# Side-chain requirements of a minibinder against 2-aminomuconate deaminase

The starting design is an 85-residue minibinder that lays its second helix across helices, strands and loops of a bacterial 2-aminomuconate deaminase. All structures and outcomes described here are computational predictions, untested by experiment.

Target sequence: MSDKAPKPVGAYPHARKAGNLLFLSGVGPRKRNSNEIPGVDMDKDGNVISHDIEAQCHAVFNNIRNILEESGSKWDNLVDVTVFLTDMERDFDTYNRIYADYFKSNQPCRTTVGVTSLPTPIAIELKCIATID

Starting binder sequence: MSSELPKIKSIEDFKKYLEENKEELSEKLKKALDNGGKSFKSFWQAEFYKVLFLVSDKVFTDEEEEEIEKLLKEAVEEQGKKYKQ

Backbone model:
């Protein structure tokens, strides 16, 4: 049975249970078993040419669902999300519109903040907490 | 009532979805390329992940996801030939 979630970059788990809560490590849009990042165009030297926040949002929300399912939880069990954007001015409106499509029914608590950078050349990452039975 | 697309439960449903939405896909691709900031590749990647979560009525297997990705990439590339004229 294949693992649908991407492997963590460092020495830490995708998720950790504490009581009835499941804490996810930060999740970005990178494809599993790959250095490929949906919505990121790079030049031959590995420098980022551009970001497509729409592709990255769809990808990261899929990654989160896969981690939740593999951990014994589900999308509707999300209770709190923190969203990190590297470019709030460029990306907020598009990210927020797509977010609404994914979080209609579960409506976790949300914080969105801008950050200077993330460990990989991505425009968005989420830190999530869910319930687990 | 939202204008959500039909839920997809199989590869055959996805093939039908592509055929039925061919003109809309072409219009979306043109807008994405014309507006800048999007590449041919980033366009089909967004559509692919959108299909897997928002349009689908199931969590697909790895093999099914690969087939969906292949079919979508091919469909977008075919429409891109028309745009490059």
């Amino acid at each position: 049975m294949s693992d649908k979630a991407p492997k963590p970059v460092g020495a830490y788990p995708h998720a950790r249970k504490a009581g009835n809560l499941l804490f996810l490590s930060g999740v970005g849009p990178r494809k599993r078993n790959s250095n490929e990042i949906p919505g990121v165009d790079m030049d031959k030297d590995g420098n980022v040419i551009s970001h497509d926040i729409e592709a990255q949002c769809h990808a990261v929300f899929n990654n989160i669902r896969n981690i939740l399912e593999e951990s014994g939880s589900k999308w509707d069990n999300l209770v709190d999300v923190t969203v990190f954007l590297t470019d709030m001015e460029r990306d907020f409106d598009t990210y927020n519109r797509i977010y609404a499509d994914y979080f209609k029914s579960n409506q976790p608590c949300r914080t969105t903040v801008g950050v200077t950078s993330l460990p990989t050349p991505i425009a968005i990452e989420l830190k999530c907490i869910a319930t687990i039975d | 009532m939202s204008s959500e697309l039909p839920k997809i439960k199989s590869i055959e449903d996805f093939k039908k979805y592509l055929e039925e939405n061919k003109e809309e896909l072409s219009e979306k691709l043109k807008k994405a390329l014309d507006n800048g900031g999007k590449s041919f590749k980033s366009f089909w990647q967004a559509e692919f992940y959108k299909v897997l979560f928002l349009v689908s009525d199931k969590v697909f297997t790895d093999e099914e996801e690969e087939e969906i990705e292949k079919l979508l990439k091919e469909a977008v590339e075919e429409q891109g030939k028309k745009y490059k004229q």

At one end of the interface, binder Lys38 forms salt bridges with target Asp52 and Glu54, and binder Ser42 hydrogen-bonds to that same aspartate. In the middle, binder Ala46 rests on target Glu54 and Ala55, while binder Tyr49 lies against target Pro38, His58, Ala59 and Asn62. At the other end, binder Phe53 and Leu54 meet a patch containing target Trp75 and Tyr102. Each variant is built on and compared with the template, meaning the best design so far.

## Phe43Tyr + Glu65Asp

Phe43Tyr + Glu65Asp ranks far lower than the starting design. Neither binder residue has a steady target contact beforehand, yet the variant cannot be placed with confidence. The contacts do not explain this loss.

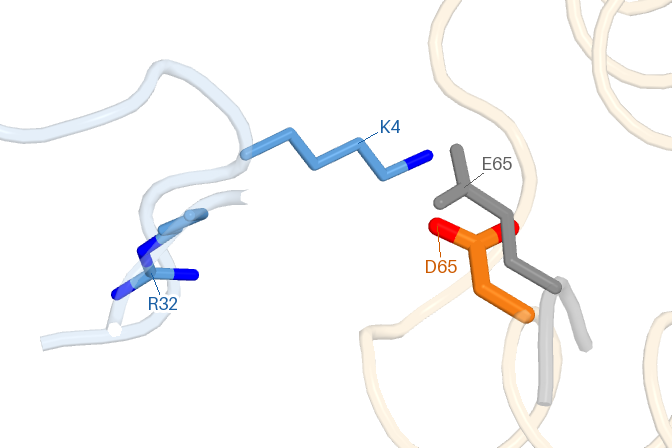
Binder Glu65Asp with target Lys4 and Arg32, showing the old side chain in gray, the new in orange and target residues in blue. Here and below, any dashes link polar atoms that lie close in one sampled model; some don't hold up in repeat predictions, and the text doesn't count them.

## Ser42Phe + Val59Thr

Ser42Phe + Val59Thr outperforms the starting design in silico and becomes the template. Binder position 42 gives up its hydrogen bond to target Asp52, but the ring spreads over target Gly39, Val40, Asp41, Ser50, His51 and Asp52. Where valine only grazes target Arg65, binder Thr59 hydrogen-bonds to target Glu69. Binder Lys41 also switches its salt bridge from target Glu36 to Asp41. Both the broader packing and the new hydroxyl may contribute.

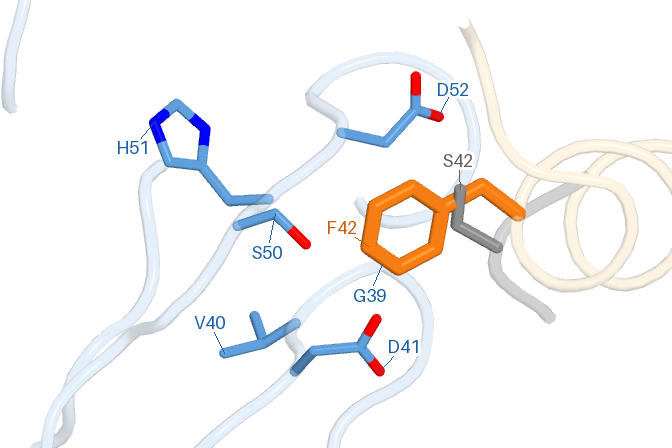
Binder Ser42Phe with target Gly39, Val40, Asp41, Ser50, His51 and Asp52.

## Lys38Arg + Phe42Asp

With Lys38Arg + Phe42Asp, the design is less likely to bind, by the model. Arginine preserves the salt bridges to target Asp52 and Glu54. Binder Asp42, however, loses most of the ring's packing and brings a negative charge beside target Asp52, making it the likelier cause.

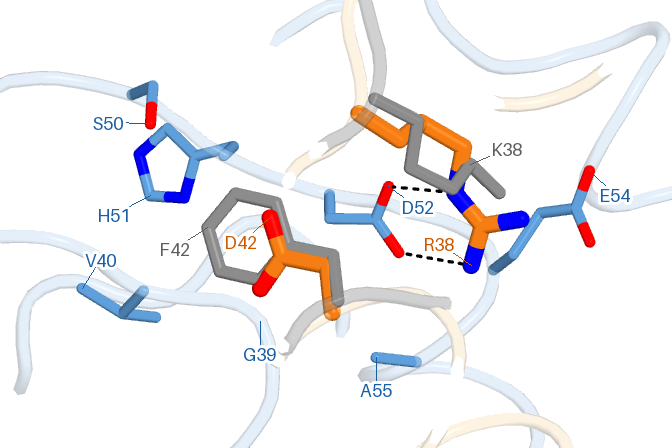
Binder Phe42Asp and Lys38Arg with target Val40, His51, Asp52 and Glu54.

## Lys38Leu + Leu52Tyr

Lys38Leu + Leu52Tyr underperforms severely in silico, and no reliable complex emerges. Leucine cannot replace the lysine's salt bridges to target Asp52 and Glu54. Binder Leu52 hydrogen-bonds to target Arg65 through its backbone, so tyrosine may add bulk without improving that link.

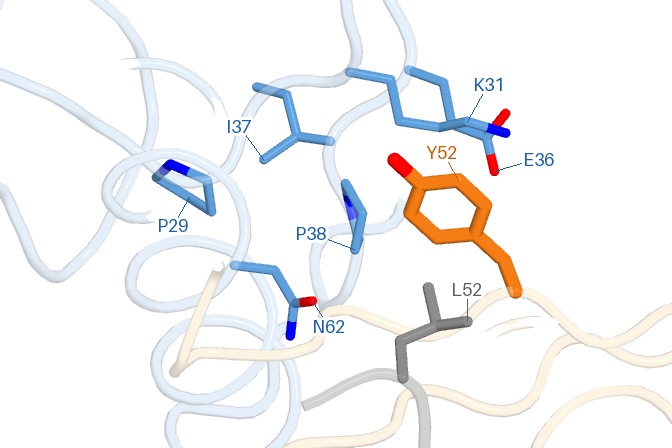
Binder Leu52Tyr, overlaid on the template's pose, with target Lys31, Glu36, Pro38 and Asn62.

## Phe42Met + Leu54Phe

The Phe42Met + Leu54Phe variant ranks lower. Methionine reaches the same target residues as the ring it replaces, and binder Phe54 keeps leucine's contacts with target Asp101 and Tyr102. The unchanged partners leave the decline unexplained, although a flexible methionine may pack less firmly than a flat ring.

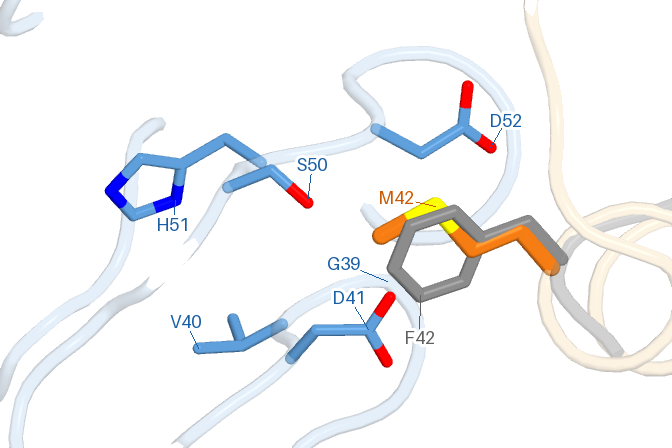
Binder Phe42Met with target Gly39 to Asp41 and Ser50 to Asp52.

## Phe42Ser + Phe53His

By the model, Phe42Ser + Phe53His is much less likely to bind. Serine recovers its hydrogen bond to target Asp52 but surrenders the wider packing. Binder His53 stays against target Arg65, Trp75 and Tyr102 while losing Asn62. Making both positions smaller and more polar probably buries less nonpolar surface.

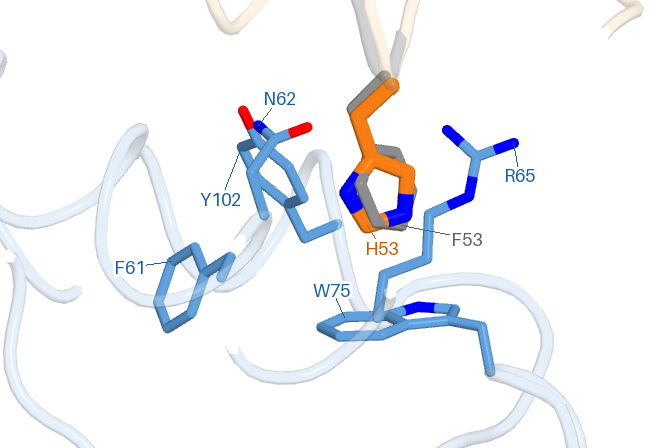
Binder Phe53His with target Asn62, Arg65, Trp75 and Tyr102.

## Phe53Ile + Glu69Leu

Phe53Ile + Glu69Leu falls far below the template in rank, with no dependable placement. Binder Glu69 only brushes target Lys31, whereas binder Phe53 lies against target Asn62, Arg65, Trp75 and Tyr102. Suspicion therefore falls on isoleucine, whose short, branched side chain may not span this patch.

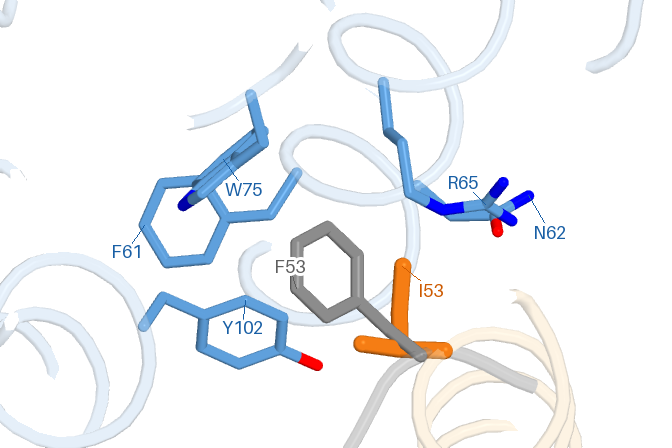
Binder Phe53Ile with target Phe61, Arg65, Trp75 and Tyr102.

## Ala46Gly + Thr59Val

In silico, Ala46Gly + Thr59Val underperforms by a wide margin. Glycine lacks the methyl group that rests on target Glu54 and Ala55, and valine lacks the hydroxyl that bonds to target Glu69. The binder shifts, and its Tyr49 backbone bond and Phe53 packing with target Asn62 both disappear. These small side chains may thus help seat the larger ones.

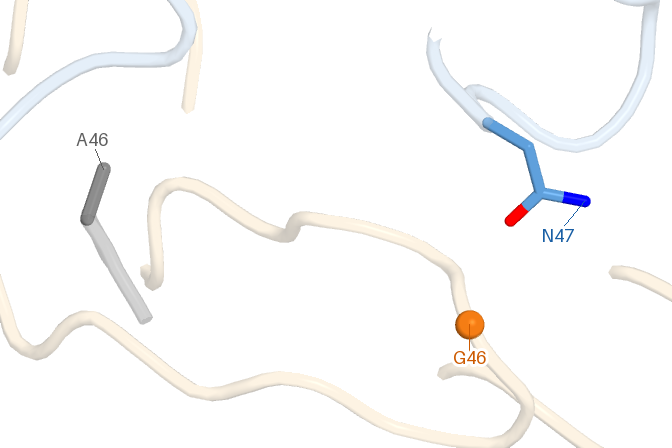
Binder Ala46Gly with target Asn47, the template binder overlaid on the new pose.

## Gln45Ser + Ala46Leu + Leu54Trp

Gln45Ser + Ala46Leu + Leu54Trp ranks far lower, and its position on the target is uncertain. Serine may be too short to reproduce glutamine's packing on target Pro38 and hydrogen bond to the Gly39 backbone. Leucine could crowd target Ala55, and tryptophan target Asp101 and Tyr102, but these effects cannot be separated.

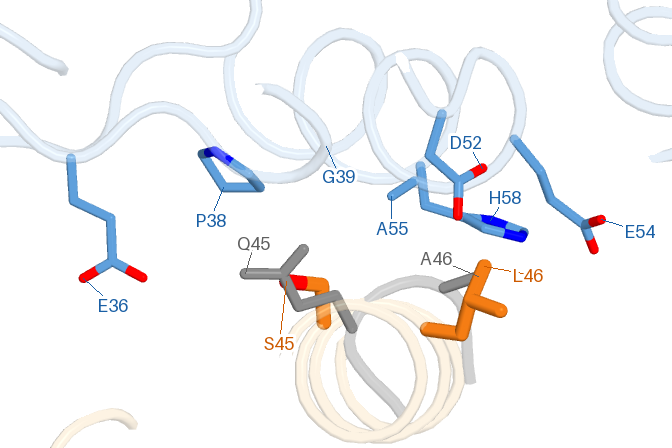
Binder Ala46Leu and Gln45Ser with target Pro38, Gly39, Glu54 and Ala55.

## Ala46Gln + Phe53Trp

The model rates Ala46Gln + Phe53Trp as less likely to bind. Glutamine keeps target Ala55 but loses Glu54. Tryptophan retains target Arg65, Trp75 and Tyr102 and gains a backbone hydrogen bond to the arginine, yet loses Asn62. Binder Leu54 also leaves target Asp101 and Tyr102, perhaps displaced by its larger neighbour.

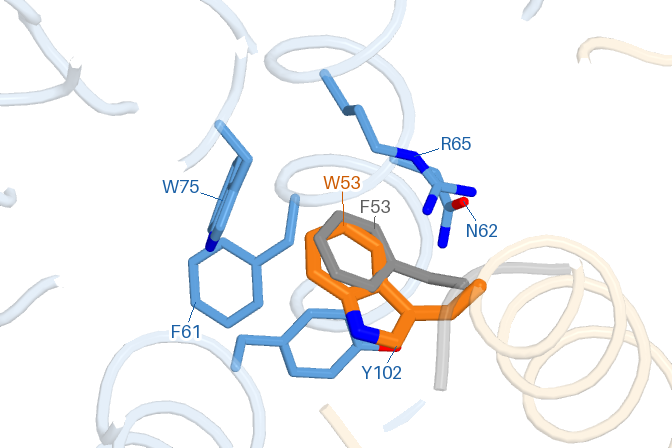
Binder Phe53Trp with target Asn62, Arg65, Trp75 and Tyr102.

## Tyr49Ile + Leu52Tyr + Phe53Tyr

A steep drop in rank follows Tyr49Ile + Leu52Tyr + Phe53Tyr, which yields no trustworthy arrangement. Isoleucine probably cannot cover the surface from target Pro38 to Asn62 as binder Tyr49 does. The new tyrosines also add bulk and hydroxyl groups near target Arg65, where they may fit poorly.

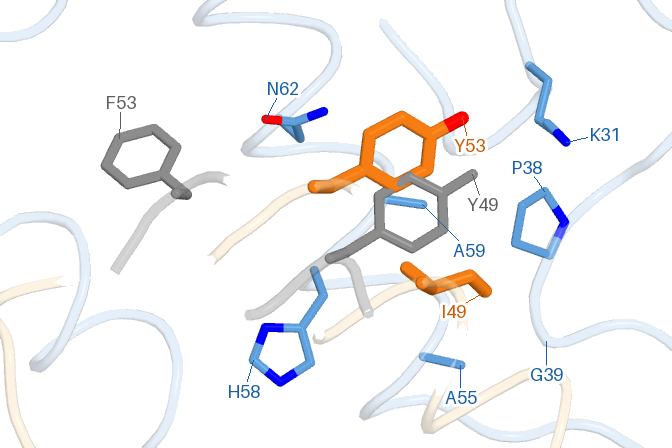
Binder Tyr49Ile and Phe53Tyr with target Pro38, His58, Ala59 and Asn62.

## Ser3Tyr + Gln45Glu + Phe53His

Ser3Tyr + Gln45Glu + Phe53His greatly underperforms in silico. Binder Tyr3 gains a contact with target Lys104, and binder Glu45 keeps glutamine's contacts while placing a like charge near target Glu36. Binder His53 bonds through its backbone to target Asn62 but packs only against Tyr102. A second large loss involving this histidine suggests that it replaces phenylalanine poorly.

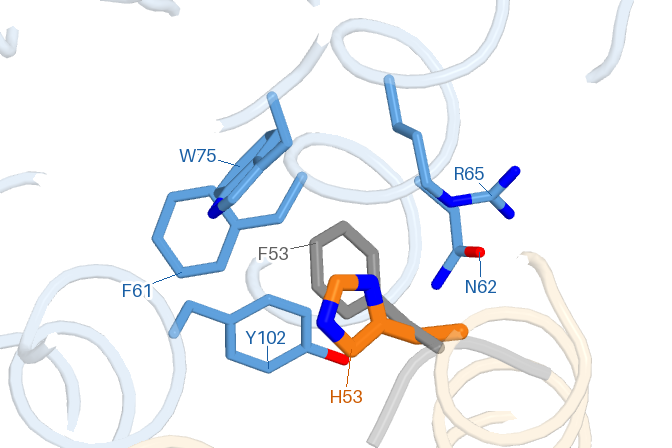
Binder Phe53His with target Phe61, Asn62, Arg65, Trp75 and Tyr102.

## Phe53Met + Leu54Met

Phe53Met + Leu54Met ranks below the template. Binder Met53 keeps target Arg65 and Tyr102, adding a backbone bond to the former, but loses Asn62 and Trp75. Binder Met54 finds no steady partner, and the bond from binder Thr59 to target Glu69 disappears. Flexible chains appear to hold this end less well.

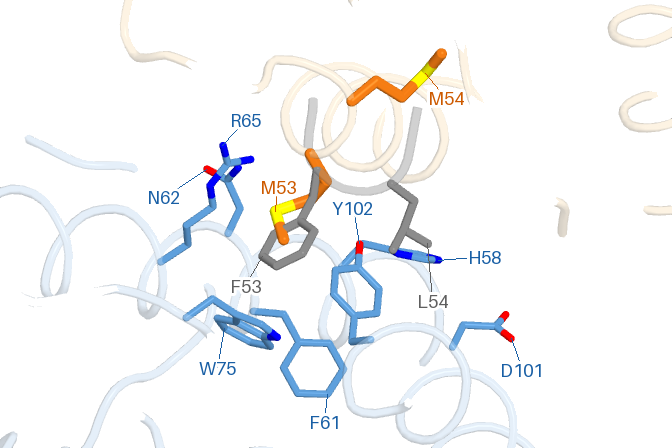
Binder Phe53Met and Leu54Met with target Arg65, Trp75, Asp101 and Tyr102.

## Lys41Ala + Tyr49Val

Lys41Ala + Tyr49Val is far less likely to bind, by the model, which cannot settle on a complex. Alanine removes the charge that pairs with target Asp41, and valine removes the ring lying against target Pro38 and His58. As with isoleucine, a branched side chain at binder position 49 may lack the necessary reach.

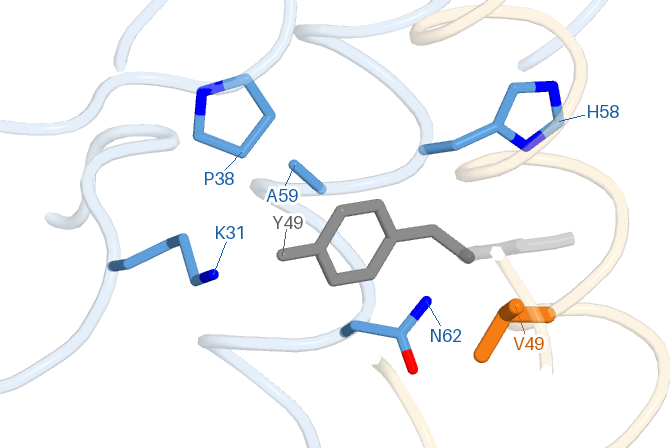
Binder Tyr49Val, overlaid on the template's pose, with target Pro38, His58, Ala59 and Asn62.

## Phe42Asn + Thr59Val

The Phe42Asn + Thr59Val pair ranks much lower. Asparagine hydrogen-bonds to target Asp41 but packs only against Asp52. Valine loses the bond to target Glu69 and merely skims Arg65 and Asn66. The new polar contact seems insufficient to offset these losses.

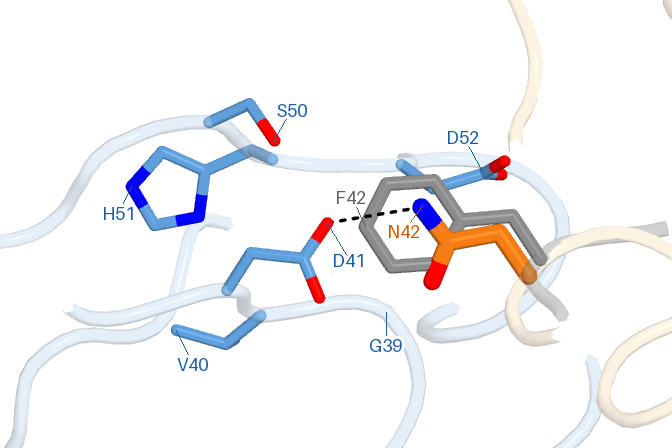
Binder Phe42Asn with target Val40, Asp41, His51 and Asp52.

## Phe42Ile + Gln45Glu + Leu52Ala

Phe42Ile + Gln45Glu + Leu52Ala underperforms heavily in silico and has no reliable placement. It removes the ring covering target Val40 and His51, adds negative charge near target Glu36 and shortens a side chain beside target Arg65. Losing the ring is a plausible cause, consistent with the other replacements of binder Phe42.

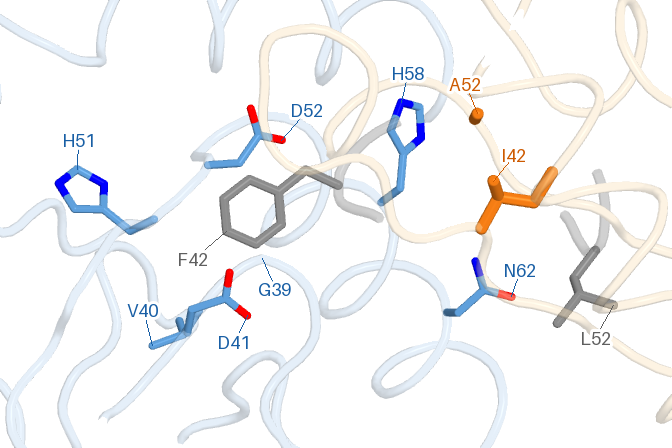
Binder Phe42Ile and Leu52Ala, overlaid on the template's pose, with target Val40, His51, Asp52 and Asn62.

## Gln45Glu + Leu54Phe + Lys58Arg

Gln45Glu + Leu54Phe + Lys58Arg ranks higher and is carried forward as the template. Binder Glu45 retains target Pro38 and the Gly39 backbone bond despite the nearby charge of Glu36. Binder Phe54 keeps target Asp101 and Tyr102, while binder position 58 has no steady contact before or after. Binder Lys38 stops packing against target Asp52 but keeps its salt bridges.

The contacts do not clearly explain the gain, although ring-to-ring packing with target Tyr102 may help. Gln45Glu and Leu54Phe each appear in earlier, lower-ranked variants, so a poor combination need not disqualify its individual substitutions.

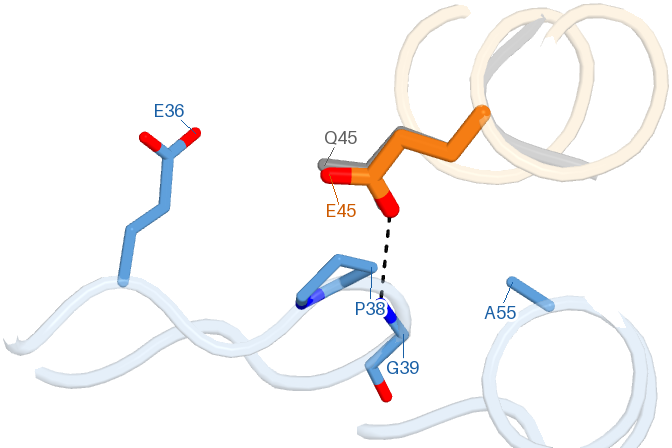
Binder Gln45Glu with target Glu36, Pro38, Gly39 and Ala55.

## Lys50Glu + Glu67Lys

Against the new template, Lys50Glu + Glu67Lys is much less likely to bind, by the model, and its orientation is unresolved. Binder Glu67 has no steady partner, but binder Lys50 rests on target His58. A glutamate there may be repelled by the neighbouring acidic surface, including target Glu54.

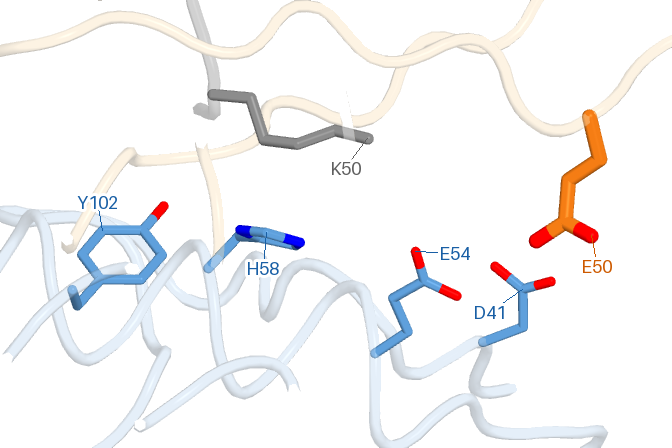
Binder Lys50Glu, overlaid on the template's pose, with target Glu54, His58 and Tyr102.

## Ala46Gln + Leu52His + Phe54Val

Ala46Gln + Leu52His + Phe54Val ranks far lower, without a credible complex. Glutamine may be too large where alanine meets target Ala55, and valine too short to reach target Asp101 and Tyr102. Binder Leu52 makes only glancing contact with target Asn62 and Arg65, leaving histidine's role unclear.

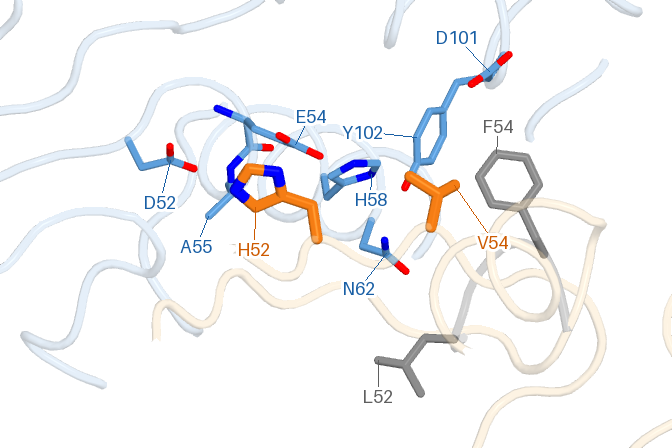
Binder Phe54Val and Leu52His, overlaid on the template's pose, with target His58, Asn62, Asp101 and Tyr102.

## Ser42Phe + Gln45Glu + Leu54Phe + Lys58Arg + Val59Thr

The best design overall combines Ser42Phe + Val59Thr with Gln45Glu + Leu54Phe + Lys58Arg. It ranks far higher than the starting design, and its interface is predicted with confidence.

Final binder sequence: MSSELPKIKSIEDFKKYLEENKEELSEKLKKALDNGGKSFKFFWEAEFYKVLFFVSDRTFTDEEEEEIEKLLKEAVEEQGKKYKQ

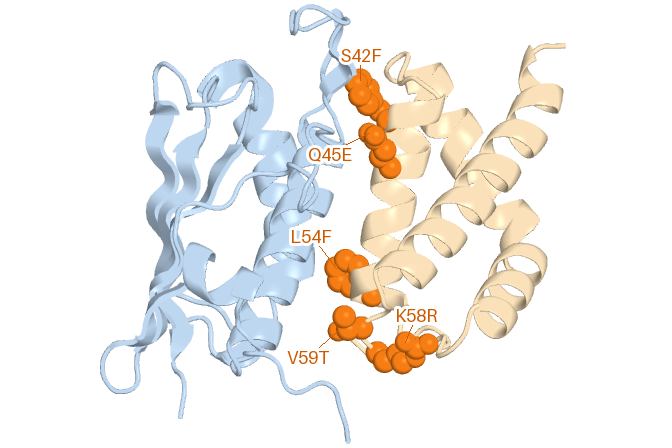
The final complex, with the target in pale blue, the binder in pale orange and side chains that differ from the start as orange spheres.

The predictions favor a row of aromatic rings along the binder helix, although every positional preference is inferred from combined substitutions. Binder Phe42 covers target Gly39 to Asp41 and Ser50 to Asp52, and binder Tyr49 spans target Pro38, His58, Ala59 and Asn62. Binder Phe53 meets target Asn62, Arg65, Trp75 and Tyr102, with phenylalanine or leucine at binder position 54 covering target Asp101 and Tyr102.

Around these rings, the favored binder has a small Ala46 against target Ala55, glutamate or glutamine at position 45 to reach the target Gly39 backbone, and a Thr59 hydroxyl for target Glu69. Its Lys38 and Lys41 complement target Asp52, Glu54 and Asp41, while its Lys50 rests on target His58. The predictions disfavor replacing the binder's rings at 42, 49 or 53, even with other aromatics at 53, as well as enlarging or removing the methyl group at 46 and giving up positive charge at 38, 41 or 50.